The target is a T9SS type A sorting domain-containing protein from Fluviicola.

Target sequence: MKNNSFIRFLIAGLLIMSSQVYAQLPAIDSLKLIPANPNANDALTVICYTTFPYGGCSINTIHSEQQGNDILLMLDYNVGMAAYICHSVDTISIPNPGAGDFQLITTITQQEDILLDQDTLAFHIDPYLGLPDYTSNNFQVYPNPVENELKFTTNFAVEKLEIYSTSGQRIQIFEPLSDNSHIDVSNLEKGIYLVTVSSRNQNQLTQRIIKL

Starting nanobody, numbered sequentially along the chain: QVQLVESGGGVVQTGDSLMLSCTVSGHSVSSANTGWFRQTPRKQREFVAAIFAIGGRTIYGNSVKGRFTVSRDNAKNMVYLRMNSLKPEDTAVYFCAVNSSGDKFLIFDKGFEYWGQGTQVTVSS

All structures here, and all verdicts on whether a change helps or harms binding, are computed rather than measured.

## Variant 1: position 108

Is the binder with F108L predicted to be weaker or stronger? Stronger, so this variant becomes the parent, the design on which the next changes are made.

In the binder's CDR3, Phe108 lies against target Leu115, Asp117 and Gln118. Leucine keeps only Gln118. The ring is evidently dispensable, though the contacts do not explain the gain.

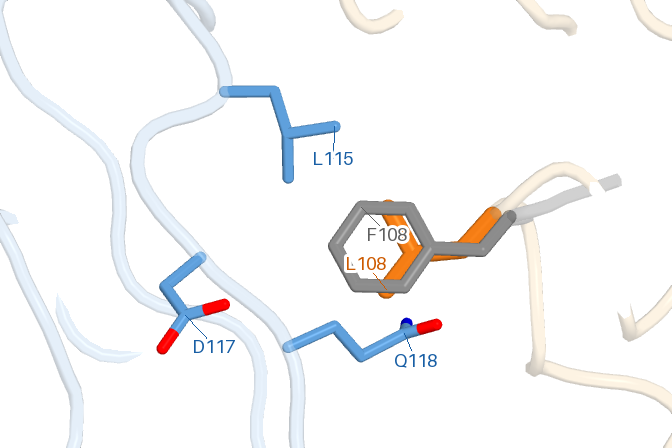
F108L beside target Leu115, Asp117 and Gln118, with the old side chain gray, the new one orange and target residues blue. The close-ups each come from a single predicted structure, whose polar contacts are dashed; the text follows the consensus of the predictions, so the two can differ.

## Variant 2: position 59

Does I59L outperform the parent in predicted binding? It does, and it is carried forward.

Both side chains at this CDR2 position rest against target Asp113 and Leu115, but the binder shifts a little. Leucine branches farther from the backbone than isoleucine, which may let it settle more comfortably against the same partners.

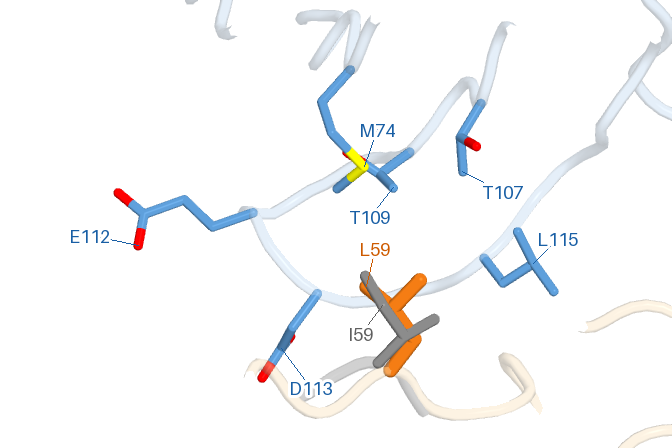
I59L with target residues including Asp113 and Leu115.

## Variant 3: position 105

Is the F105L variant expected to hold the target as well as before? No, it holds less well, and the parent stays.

Phe105 in CDR3 spans target Glu65, Gln67, Asp70, Ile71, Leu72 and Ile105, while its backbone hydrogen-bonds to Gln118. Leucine retains only Leu72, and binder Lys104 loses its backbone hydrogen bond to target Asp70. The smaller side chain seems unable to cover this broad patch.

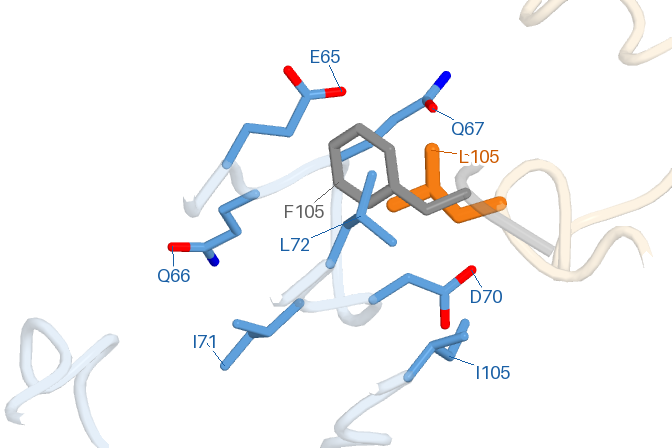
F105L with target Glu65, Gln67, Asp70, Leu72 and neighbors.

## Variant 4: position 106

Would L106R be worth keeping for binding? Not especially: the prediction barely moves, so leucine remains.

Leu106 in CDR3 touches target Gln118. Arginine instead lies against target Ile105 and hydrogen-bonds to Gln103 and Thr120. These new bonds may only repay the cost of removing water from a charged group.

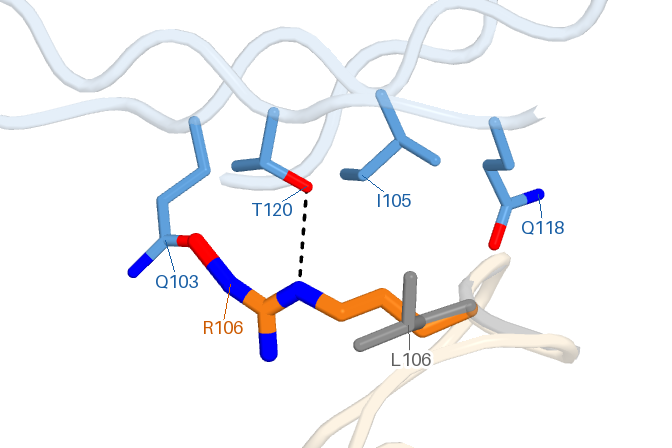
L106R with target Gln103, Ile105, Gln118 and Thr120.

## Variant 5: position 102

Does G102R make predicted binding weaker or stronger? Much weaker, and the change is dropped.

Gly102 in CDR3 only grazes target Asp70. Arginine finds no lasting partner, and the binder docks differently. The loop may need glycine's small size or backbone freedom.

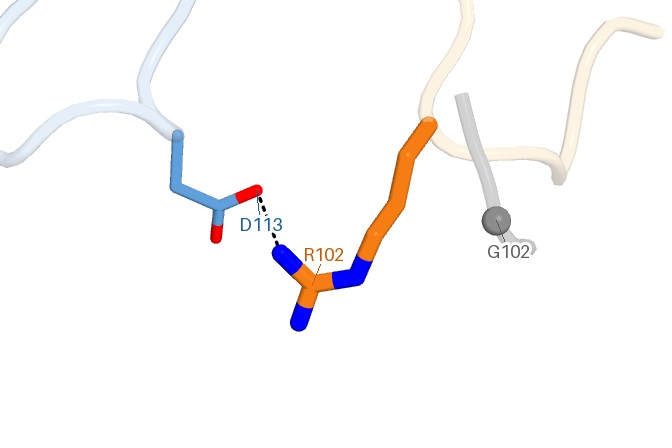
G102R near target Asp113, with the old binder laid onto the new pose.

## Variant 6: position 104

Is it fair to say that K104F beats the parent in modelled binding? No, it underperforms and is set aside.

Lys104 in CDR3 rests against target Gln67 and Asp70, with a backbone hydrogen bond to the latter. In the variant's different pose, phenylalanine meets target Met74, Thr109, Asp113 and Leu115 and makes backbone hydrogen bonds to Thr107 and Gln118. These contacts apparently fail to make up for the original arrangement, where a positive charge suits the acidic surroundings.

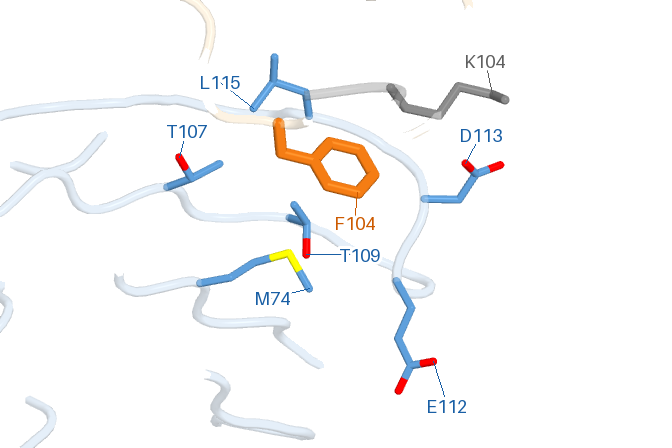
K104F near target Met74, Thr109, Asp113 and Leu115, with the old binder laid onto the new pose.

## Variant 7: positions 54 and 106

Does I54R+L106P keep the parent's predicted grip? No, it holds far less well, and neither change is kept.

In the parent, Ile54 in CDR2 contacts target Gln67, and Leu106 contacts target Gln118. The variant cannot be placed reliably on the target. Arginine adds charge and proline constrains the backbone, but their effects cannot be separated here.

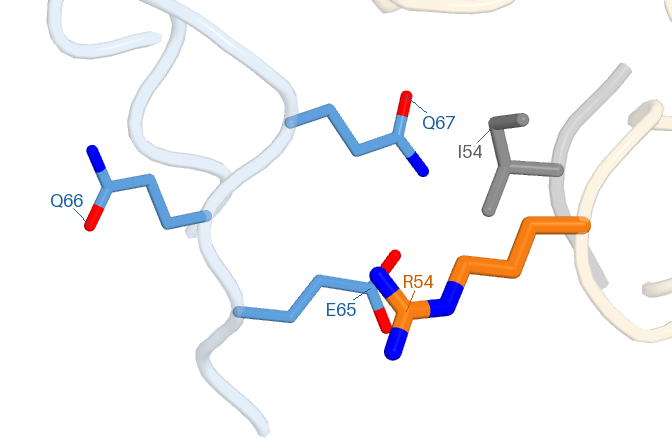
I54R beside target Glu65, Gln66 and Gln67.

## Variant 8: position 103

If D103S were adopted, would predicted binding benefit? No, it declines, so aspartate stays.

Binder Asp103 in CDR3 only brushes target Asp70 and Gln103. Removing a negative charge near Asp70 might seem helpful, yet the binder takes another pose, with serine just skimming target Leu115. These faint contacts do not explain the loss.

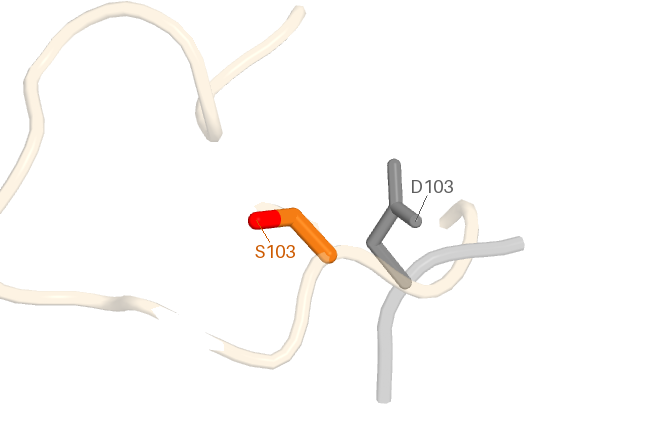
D103S, with the old binder laid onto the new pose and no target residue close enough to draw.

## Variant 9: position 57

Weaker or stronger in the prediction: the binder with R57Y? Far weaker, leaving the parent in place.

Arg57 in CDR2 lies against target Met74, and in the starting design it also hydrogen-bonds to His63. With tyrosine, no dependable binding arrangement emerges. A rigid, neutral ring may be a poor substitute for arginine's reach and charge on this acidic target.

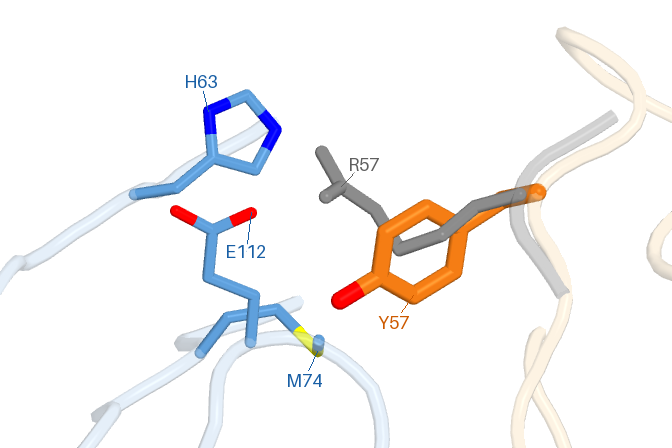
R57Y near target His63, Met74 and Glu112, with the variant laid onto the parent's pose.

## Variant 10: position 105

Is F105M predicted to outperform the parent? No, it falls short and is discarded.

Methionine keeps target Gln67, Leu72 and the backbone bond to Gln118, but loses the ring's other partners. Binder Lys104 also leaves target Gln67, and binder Leu108 loses a backbone bond to Gln118. A flexible hydrophobic chain appears not to replace a broad, flat ring.

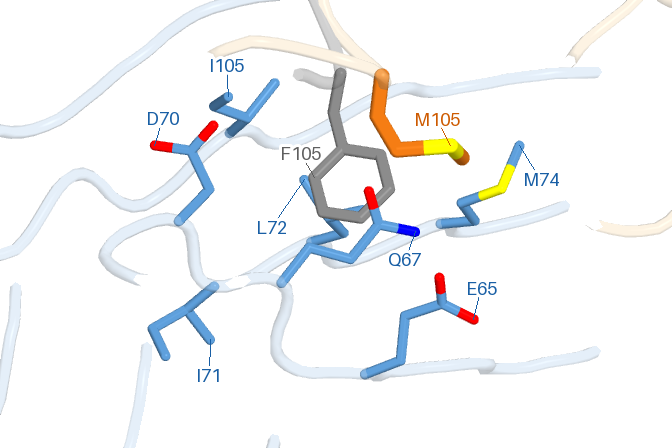
F105M with target Glu65, Gln67, Asp70, Leu72 and neighbors.

## Variant 11: positions 106 and 108

Does L106V+L108I hold on as well as the parent in the prediction? Yes, and even better, so it becomes the new parent.

Binder position 106 trades target Gln118 for Ile105, a hydrophobic partner suited to valine. Ile108 still touches Gln118 but lacks leucine's backbone bond to it. Both new residues branch close to the backbone and might steady an extended stretch of CDR3, though neither can be credited alone.

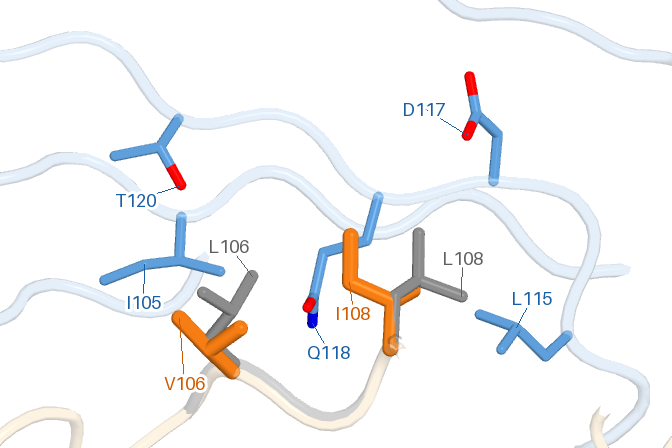
L106V+L108I with target Ile105, Leu115, Asp117, Gln118 and Thr120.

## Variant 12: position 105

Would F105R be worth adopting? No, predicted binding drops sharply, and phenylalanine stays.

The ring in this parent also reaches target Gln66. Arginine keeps target Ile105 and the backbone bond to Gln118 and adds a hydrogen bond to Gln103, but abandons the rest of the patch. The binder shifts, and its Lys104 loses target Gln67 and Asp70. Despite the nearby acids, shape seems to matter more than charge here.

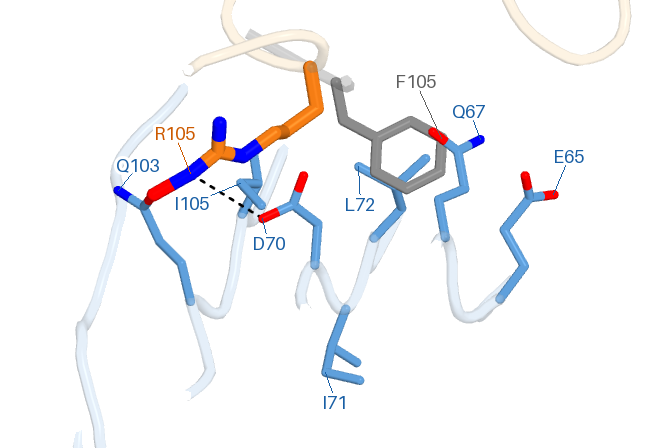
F105R with target Glu65, Asp70, Leu72, Gln103, Ile105 and neighbors.

## Variant 13: position 105

With F105I, is the binder expected to be weaker or stronger? Much weaker, so the parent is unchanged.

The ring's extensive contacts give way to a complex that cannot be modelled with confidence. As with leucine and methionine, hydrophobicity alone appears insufficient.

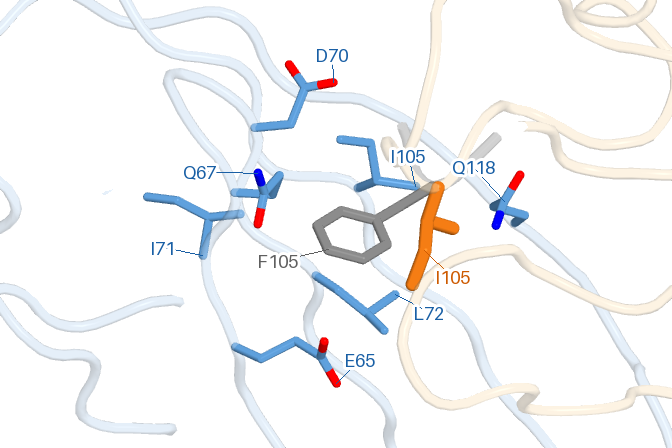
F105I near target Gln67, Asp70, Leu72 and neighbors, with the variant laid onto the parent's pose.

## Variant 14: position 104

Does K104F, made on the present parent, come out ahead in predicted binding? No, it falls far behind and is dropped.

Phenylalanine touches only target Leu72, giving up lysine's contacts with Gln67 and Asp70. Binder Phe105 also loses target Glu65 and Gln67. In both backgrounds, lysine seems to help seat this part of the loop.

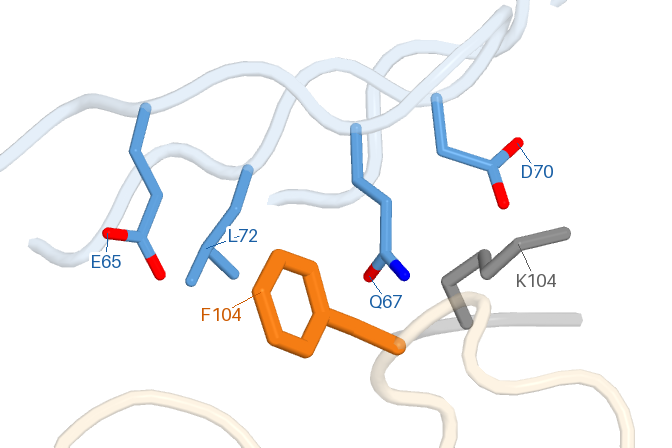
K104F with target Glu65, Gln67, Asp70 and Leu72.

## Variant 15: positions 103 and 105

Is D103G+F105G expected to hold the target as firmly as the parent? No, far less firmly, and neither change is retained.

Gly103 removes the like-charge pairing with target Asp70 and scarcely touches it. Gly105 keeps only the backbone bond to target Gln118, while binder Lys104 no longer rests against Gln67 or Asp70. Losing the ring plausibly contributes, but the two changes share this result.

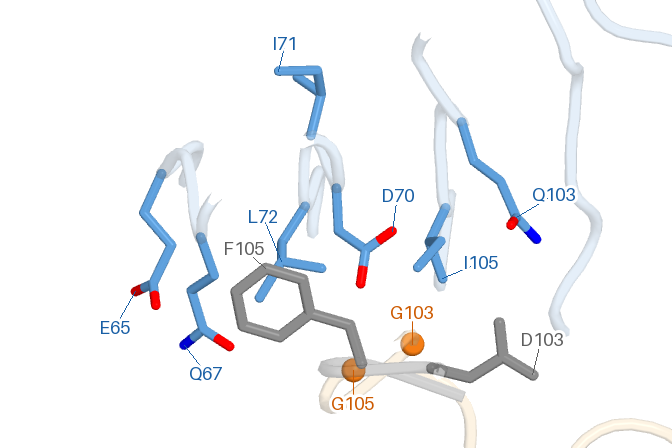
D103G+F105G with target Glu65, Gln67, Asp70, Leu72 and neighbors.

## The resulting design

The best design is variant 11, which differs from the start by I59L+L106V+F108I. Its predicted binding is far better, and its interface is modelled with confidence.

Final sequence: QVQLVESGGGVVQTGDSLMLSCTVSGHSVSSANTGWFRQTPRKQREFVAAIFAIGGRTLYGNSVKGRFTVSRDNAKNMVYLRMNSLKPEDTAVYFCAVNSSGDKFVIIDKGFEYWGQGTQVTVSS

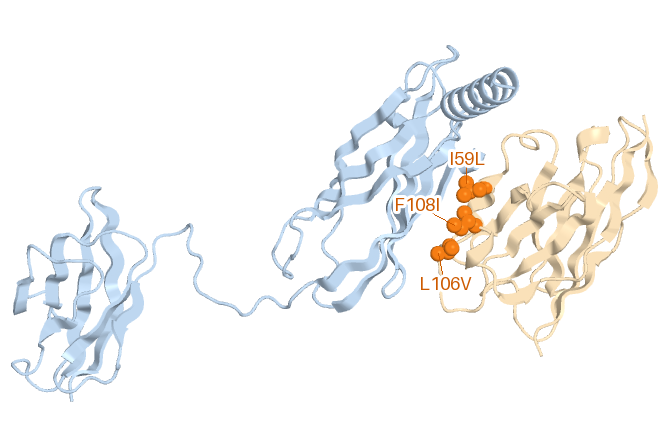
The final complex, with the target pale blue, the binder pale orange and side chains that differ from the start as orange spheres.

## What this target wants

The predictions favor phenylalanine at binder position 105, spread across target Glu65 to Gln67, Asp70 to Leu72 and Ile105. Beside it they favor Lys104 against target Gln67 and Asp70, followed by aliphatic side chains: Val106 on target Ile105, and Ile108 on Gln118. Binder Ile107, never varied, touches target Leu115 and makes a backbone bond to Gln118.

In CDR2, they favor Arg57 reaching target His63 and Met74, and Leu59 against Met74, Asp113 and Leu115. The unvaried framework adds backbone hydrogen bonds from binder Tyr60 to target Asp113 and Leu115, and a salt bridge from binder Lys65 to Asp113.

The predictions disfavor replacing Phe105, putting phenylalanine at 104 or tyrosine at 57, and combining Arg54 with Pro106. They also favor keeping Gly102 and Asp103, even though both scarcely touch the target.